Q: The target is an MFS transporter from Alphaproteobacteria, possibly one domain of it: MPMSEFKSPEQKQSLLGLFNAIYFQIWGILITFMANSVNYTFVLFAETKGHEIALCVPILATALFTMVWGEATLKSQIANIKDASPETRKTNAHKDISGQPYRLLRLMNFGLAFALATSQLSILFS
The starting binder is a 65-residue minibinder: EEEEEKEKEKEILDKFEKIFEFFFEFFKFQVKASKDPKIALLTFILQFFKFFQFKYNIDIAKSLI

Structure prediction before any mutation:
């Protein structure tokens, strides 16, 4: 009996919640990568003398967005793991996402945001 | 119906990978164009960690499909 081909509404909603949480995190990673690339372009190649404060704004905004959005999406993943349907909890997908080291991922999110901002500010004021 | 949903999810992830690869190639060009090799190396290492973060989350998302 191919029970894996037919999912209950509760299992579908649970799986969609998990996927959407990851989907929004991936968007955050992409947006911040692009923002950091733009920030690096300005500090590496533009004439920044006399404009340091103005360039601090996008650098700090990018770091703040990375920290806030990354934290929010990691919390959303944890919530969806806890609220998963009984059928979803039996899947390998749920085991994979539940097995992530969320404390480490949260620390890496903050650490990477801080390191990128610090690097860009260091170049800016060098 | 369900197969169509899985195909849409796969298509979304594929588009993410293509977009990120495009921007990562652009980023590599920016690093290559930098005149200071120490700054270029640090810049590359930090943005490479963002790329690794991206690939990690893409792999997790694929496991949900």
């Amino acid at each position: 009996m191919p029970m894996s081909e037919f999912k209950s509404p509760e299992q579908k909603q649970s799986l969609l919640g998990l996927f959407n949480a990851i989907y929004f995190q991936i968007w955050g990673i992409l947006i911040t990568f692009m923002a950091n690339s733009v920030n690096y372009t300005f500090v590496l190649f533009a004439e920044t003398k006399g404009h340091e404060i103005a360039l601090c704004v996008p650098i700090l905004a990018t770091a703040l967005f990375t920290m806030v959005w990354g934290e929010a999406t990691l919390k959303s993943q944890i919530a969806n793991i806890k609220d998963a349907s009984p059928e979803t909890r039996k899947t390998n997908a749920h085991k994979d996402i539940s097995g992530q080291p969320y404390r480490l991922l949260r620390l890496m999110n903050f650490g990477l945001a801080f390191a990128l901002a610090t690097s860009q500010l260091s170049i800016l004021f060098s | 119906e369900e197969e169509e949903e899985k195909e849409k999810e796969k298509e979304i992830l594929d588009k993410f990978e293509k977009i990120f690869e495009f921007f990562f190639e652009f980023f590599k060009f920016q690093v290559k164009a930098s005149k200071d090799p120490k700054i270029a190396l640090l810049t590359f290492i930090l943005q490479f960690f963002k790329f690794f973060q991206f690939k990690y989350n893409i792999d997790i998302a694929k496991s949900l499909i």
Where does the binder sit, and how far can the answers be trusted?

A: Every structure and every binding effect discussed here is computed, not measured in an experiment. MFS transporters are membrane proteins, and the site is a largely greasy groove between target helices. Binder helix 1 runs along F19, Y23, L30 and F33 of the target. Binder helix 2 lies against target I22, I26, I29, L112, A115 and L116. Some polar target groups sit among them, notably T32, S37, Y40, T41 and Q120.

Q: Take helix 2 first. Binder L46 packs against target A115 and L116, and binder A61 touches target I22. What does a variant with L46F and A61L do?

A: Together, L46F and A61L are predicted to weaken binding. F46 reaches target M108, G111, L112 and A115 but loses L116, while L61 gains F19, Y23 and I26 beside I22. The binder also shifts in its modelled pose, and the salt bridge from binder E2 to target K7 disappears. Perhaps the added bulk forces that shift, but the pair can't be separated. The baseline stays as it was.

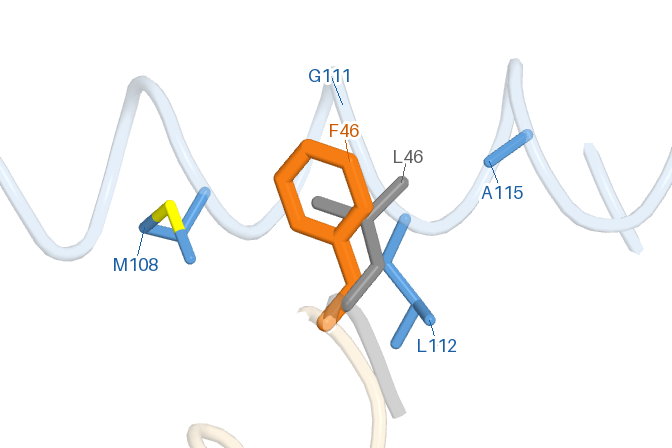
Close-up of L46F, with the old binder laid onto the new pose, near target M108, G111, L112 and A115; old side chain gray, new one orange, target residues blue. Only one of the repeated predictions is pictured each time, with dashes for its possible hydrogen bonds; the discussion ignores those that don't recur across predictions.

Q: What about going smaller at the same place, with L46V alone?

A: L46V is predicted to be harmful. V46 touches target L112 and L116 but no longer A115. Nearby, binder T43 picks up hydrogen bonds to target Y40 and S119, which evidently don't make up for the change. A likely reason is that valine, being shorter than leucine, fills this greasy pocket less well. L46 is kept.

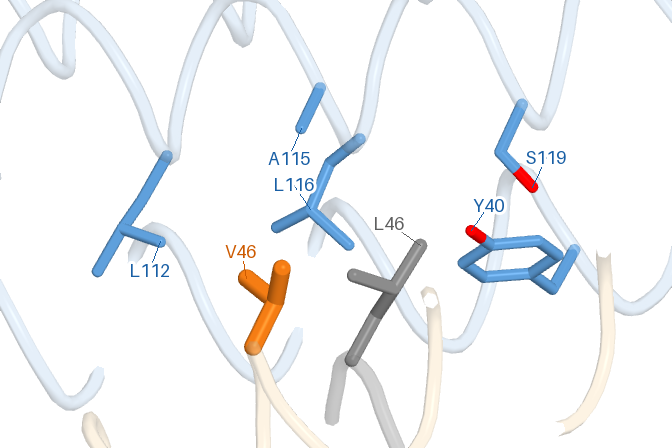
Close-up of L46V beside target Y40, L112, A115, L116 and S119.

Q: Next, a variant with two swaps, one on each helix: F27N and T43H. In the baseline, binder F27 packs on target F33 and binder T43 packs on target Y40. How does it fare?

A: With F27N and T43H together, predicted binding is improved, and both swaps are carried into the new baseline. N27 gives up F33 for a hydrogen bond to target S37. H43 keeps Y40, adds packing on target L116 and Q120, and hydrogen-bonds to Q120. The inference is that polar side chains suit this polar patch, though nothing here says which swap matters more. The gain comes even though the salt bridge between binder E2 and target K7 is lost.

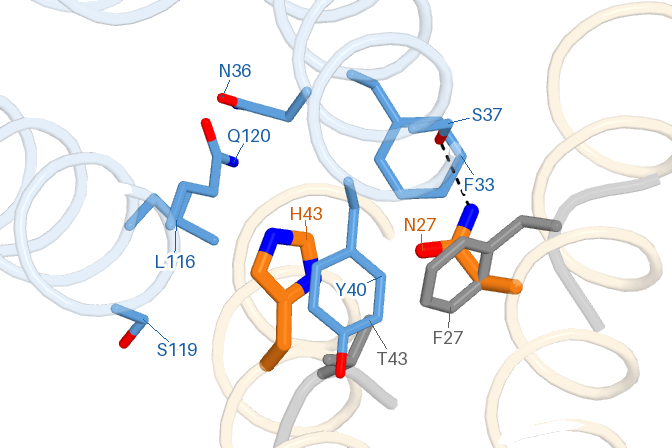
Close-up of T43H and F27N with target F33, N36, S37, Y40, L116, S119 and Q120.

Q: Binder H43 now sits among target Y40, L116 and Q120. Does another aromatic ring work there, as in H43Y?

A: For H43Y, predicted affinity decreases. Y43 still packs on target Y40, but its contacts with L116 and Q120 go, including the hydrogen bond. Binder Q30 also loses its packing on Y40. Tyrosine is aromatic and can hydrogen-bond too, so the likelier problem is its larger size, which may not fit where histidine does. H43 stays.

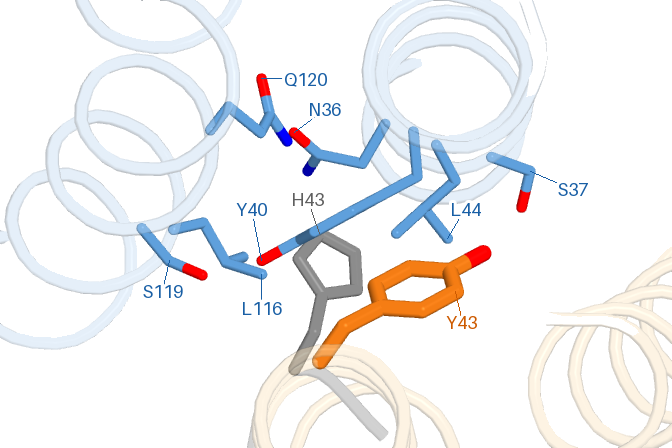
Close-up of H43Y near target N36, S37, Y40, L44, L116, S119 and Q120.

Q: One helical turn along, binder Q47 hydrogen-bonds to the backbone of target F33 and to target S37, and packs on F33 and L116. What happens with Q47W?

A: Q47W is predicted to be strongly deleterious. W47 keeps no steady contact with the target, so both hydrogen bonds and the packing vanish. Tryptophan is much bulkier than glutamine and can't replace its amide, which plausibly accounts for the large loss. Q47 remains in the baseline.

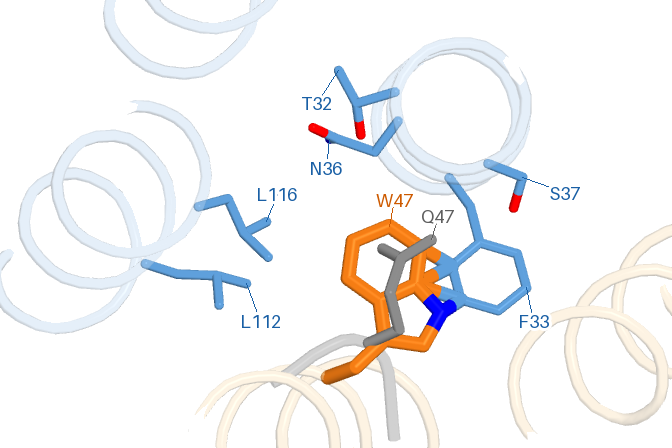
Close-up of Q47W with target T32, F33, N36, S37, L112 and L116.

Q: Back on helix 1, binder Q30 hydrogen-bonds to the backbone of target S37 and to target T41, and packs on target Y40. What does Q30L do?

A: Predicted binding is improved by Q30L, which joins the baseline. L30 gives up both hydrogen bonds, keeps its packing on target Y40 and adds target L44. Binder F26 also comes to pack on T41. The inference is that a greasy side chain suits the Y40 and L44 surface better than an amide, even at the cost of those hydrogen bonds.

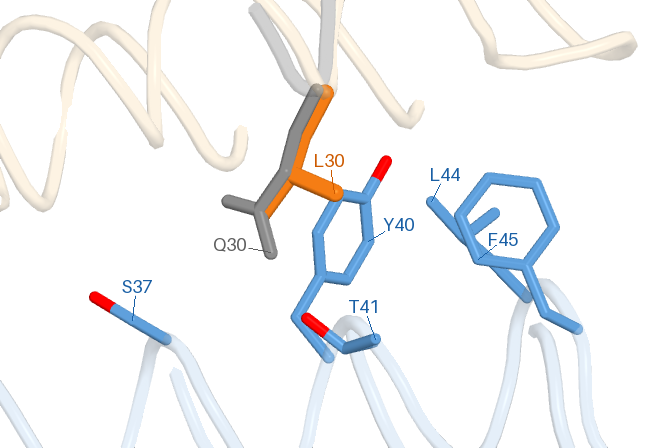
Close-up of Q30L beside target S37, Y40, T41, L44 and F45.

Q: At the far end of the binder, the final residue I65 packs on target F19. How about I65L?

A: I65L is predicted to be neutral. L65 packs on target F19 just as I65 does. Both side chains are greasy and equal in size, so a small effect is unsurprising. The baseline keeps I65.

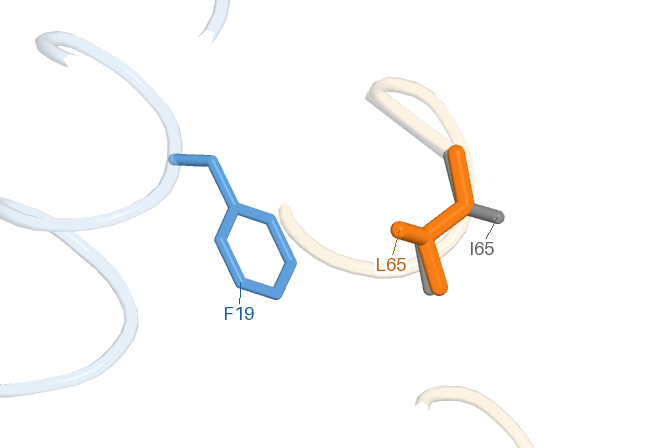
Close-up of I65L against target F19.

Q: Now a pair: I19F on helix 1, where I19 packs on target L30, and F51V on helix 2, where F51 only grazes target F33. What is the result?

A: I19F plus F51V is predicted to weaken binding severely. F19 of the binder still packs on target L30, while V51 has no steady contact with the target. Around them, binder F16 loses L30 and binder F20 loses target I29. These changes look modest beside so large a drop, and the two swaps can't be told apart. Neither is kept.

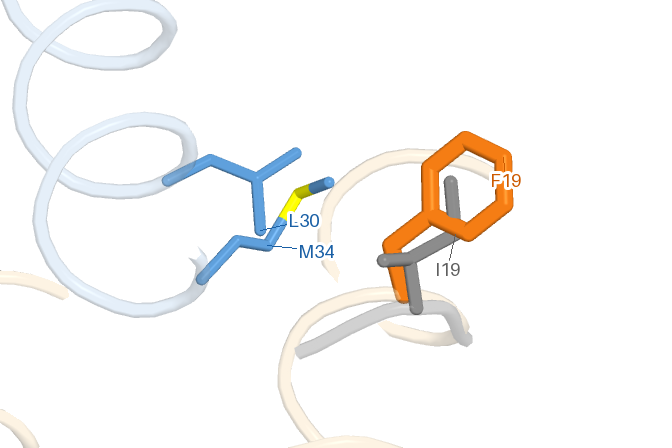
Close-up of I19F near target L30 and M34.

Q: Binder F20 packs on target I29, L30 and F33. What if its ring is replaced by a flexible chain, F20M?

A: F20M is predicted to be beneficial and is carried forward. M20 holds on to target L30 and F33 but lets go of I29. Fewer contacts wouldn't suggest a gain, so the contact list doesn't explain it. One possibility is that methionine's slimmer, more flexible chain fits with less strain.

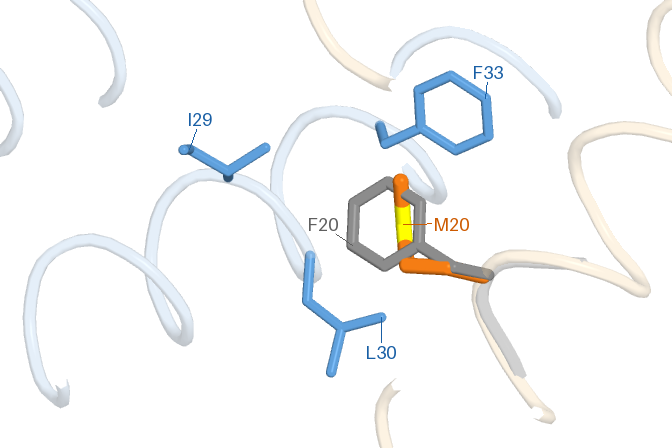
Close-up of F20M with target I29, L30 and F33.

Q: Near the start of helix 1, binder E2 is only loosely in touch with target K12. Does shortening it, E2D, matter?

A: With E2D, predicted binding is unchanged. D2 has no steady contact with the target, but E2 had little to lose. The negative charge is the same in both. E2 stays in the baseline.

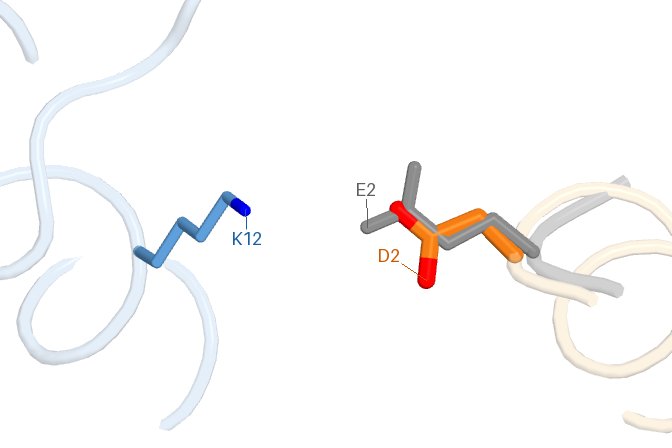
Close-up of E2D by target K12.

Q: Late in helix 2, binder L64 packs on target L18, F19, A93 and I97. What about L64I?

A: L64I is predicted to be harmless, but no improvement. I64 keeps target L18, F19 and A93 and loses only I97. Leucine and isoleucine are equally greasy and the same size, which probably lets one stand in for the other. The baseline keeps L64.

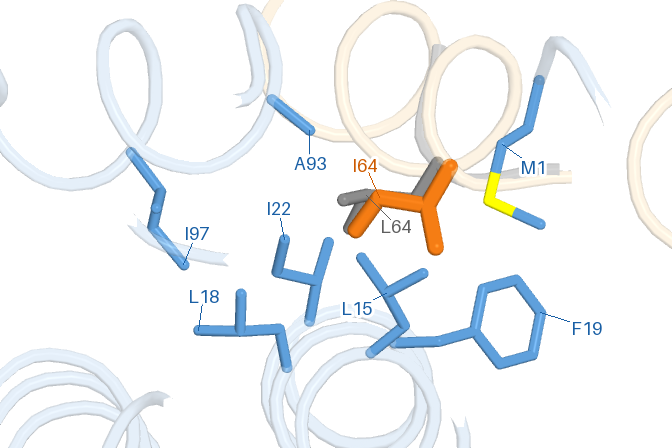
Close-up of L64I among target M1, L15, L18, F19, I22, A93 and I97.

Q: Return to binder Q47, with its hydrogen bonds to target S37 and the backbone of F33. Glutamate has nearly the same shape, so what does Q47E do?

A: Q47E is predicted to be deleterious. E47 still packs on target F33, but both hydrogen bonds and the packing on L116 are gone. Binder H43 loses its hydrogen bond to target Q120 as well. Since the shape hardly changes, the added negative charge is the likely culprit. Q47 is retained.

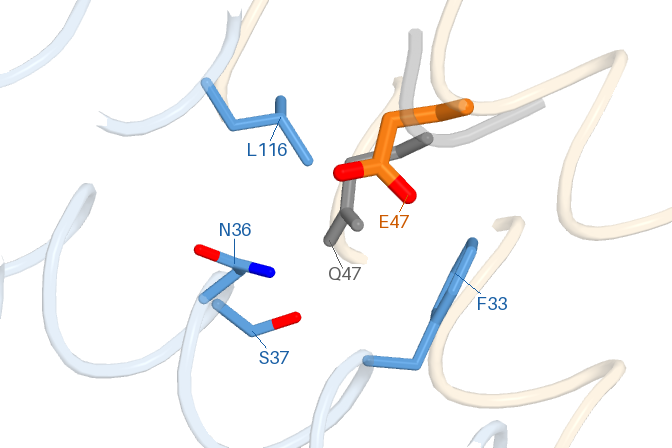
Close-up of Q47E near target F33, N36, S37 and L116.

Q: What if Q47E comes with A33K? Binder A33, near the end of helix 1, packs on target F45.

A: A33K with Q47E gives reduced predicted binding against the baseline. K33 still packs on target F45, while E47 again keeps only F33 and loses both hydrogen bonds. Q47E is harmful by itself, so it may account for the result, and the effect of A33K alone stays unknown. Neither swap is adopted.

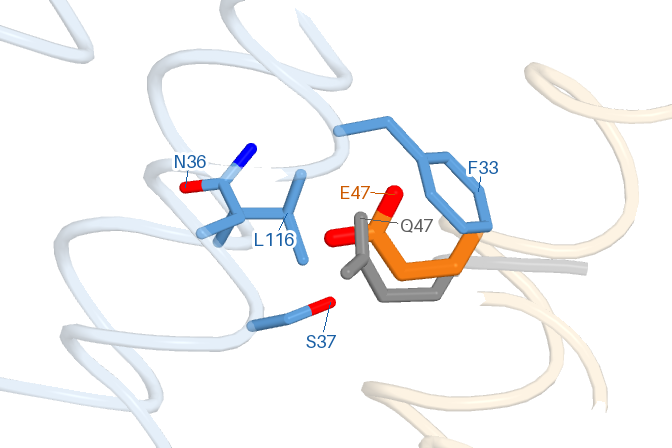
Close-up of Q47E, from the variant that also has A33K, with target F33, N36, S37 and L116.

Q: Binder Q53 lies on helix 2, lightly touching target I29 and L105. What does a charge do there, in Q53E?

A: For Q53E, predicted affinity stays about the same. E53 forms a hydrogen bond to target Q25 and packs on I29, but binder N57 loses its own hydrogen bond to Q25. One bond seems to be traded for another, which would fit the flat outcome. Q53 is kept.

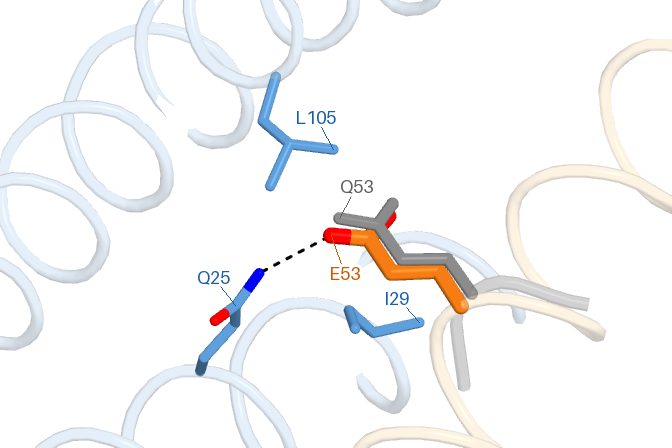
Close-up of Q53E beside target Q25, I29 and L105.

Q: At the start of helix 2, binder A40 makes only slight contact with target Y40. Does a larger greasy residue, A40I, help or hurt?

A: A40I is predicted to weaken binding. This happens although I40 packs on target Y40 and L44 and its backbone hydrogen-bonds to Y40. The contacts therefore don't explain the loss; the extra bulk may cost more than it gains. A40 stays.

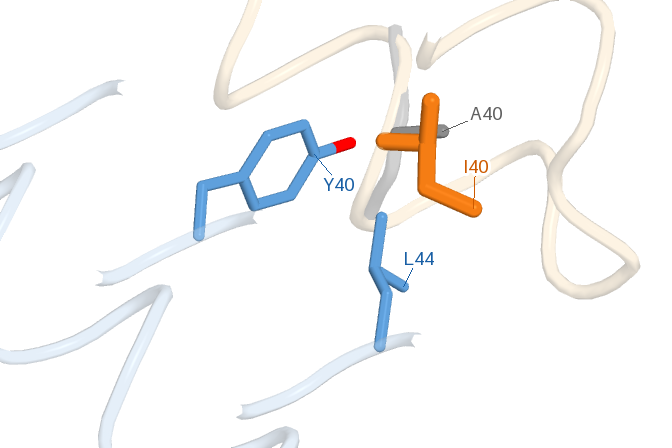
Close-up of A40I with target Y40 and L44.

Q: Binder I65 again, on target F19: what about trimming it with I65V?

A: I65V leaves predicted binding unchanged. V65 still packs on target F19, so the greasy contact survives the loss of a little bulk. Some neighbouring contacts rearrange, without a net effect. I65 remains.

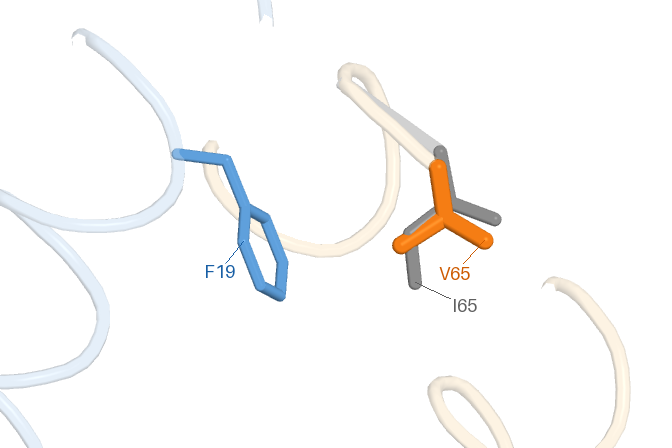
Close-up of I65V at target F19.

Q: Another pair on helix 2: L46M and K50F. Binder L46 packs on target L112, A115 and L116; binder K50 hydrogen-bonds to target T32 and packs on T32 and F33. What follows?

A: L46M together with K50F is predicted to be severely harmful. The model no longer places the binder with any confidence, so its new contacts can't be read. K50F removes a charged group that can hydrogen-bond to T32, which may contribute, but the swaps aren't separated. Both original residues are kept.

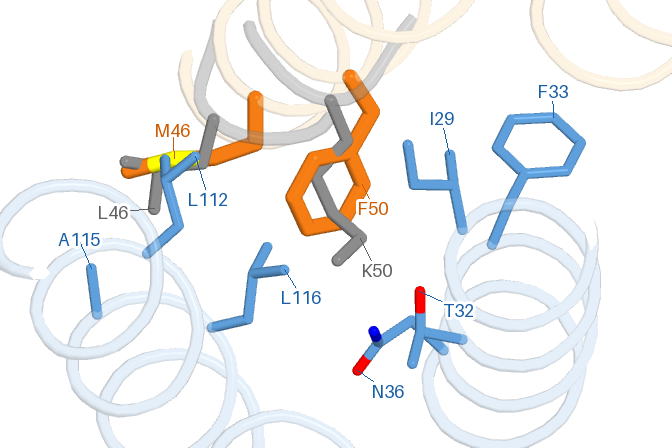
Close-up of K50F and L46M near target I29, T32, F33, N36, L112, A115 and L116.

Q: Finally, binder L42 on helix 2 just brushes target S119. Does a polar side chain, L42N, change anything?

A: L42N is predicted to be neutral. N42 brushes target S119 much as L42 does and gains no hydrogen bond to it. With so little contact before or after, a small effect is reasonable. L42 stays in the baseline.

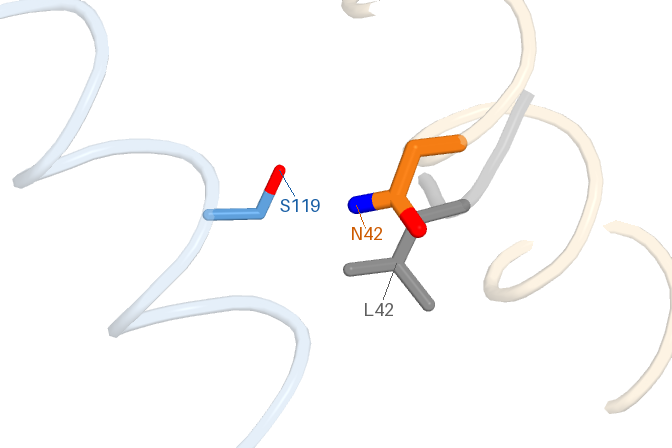
Close-up of L42N by target S119.

Q: Which design comes out on top?

A: The best is the last baseline, which carries F20M, F27N, Q30L and T43H. It is predicted to bind far more strongly than the starting design, and its modelled interface is confident. Whether it really binds is unknown.
Its sequence is: EEEEEKEKEKEILDKFEKIMEFFFEFNKFLVKASKDPKIALLHFILQFFKFFQFKYNIDIAKSLI

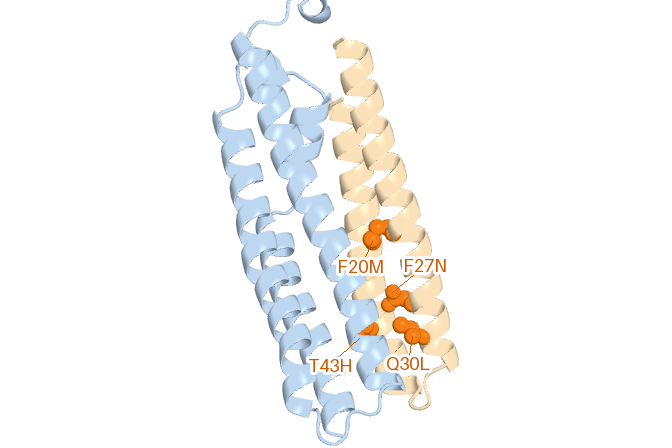
The whole final complex, target pale blue and binder pale orange, with the side chains that differ from the start as orange spheres.

Q: What does this target want from a binder, then?

A: The predictions favor a greasy two-helix face with a few well-placed polar groups. On helix 1, position 20 favors methionine over phenylalanine against target L30 and F33, and position 30 favors leucine over glutamine beside Y40 and L44. N27 and H43 are favored as a pair, facing S37 and Q120; tyrosine at 43 does worse than histidine.

On helix 2, position 47 wants a neutral glutamine that bonds to S37 and the F33 backbone; a charge or a large ring there is best avoided. Position 46 favors leucine: valine alone is worse, and phenylalanine and methionine fail only in company with other swaps. K50 is worth keeping for T32, though its replacement is tested only alongside L46M. Position 40 favors small alanine over isoleucine.

Other places are forgiving. Positions 64 and 65 accept the similar greasy residues tried against F19, and the swaps tried at 2, 42 and 53 change little. I19 and F51 are safer left alone, since changing both is strongly unfavorable, with the blame unassigned. The broader lesson is that more contacts don't guarantee better predicted binding: A40I gains them and does worse, while F20M loses one and does better.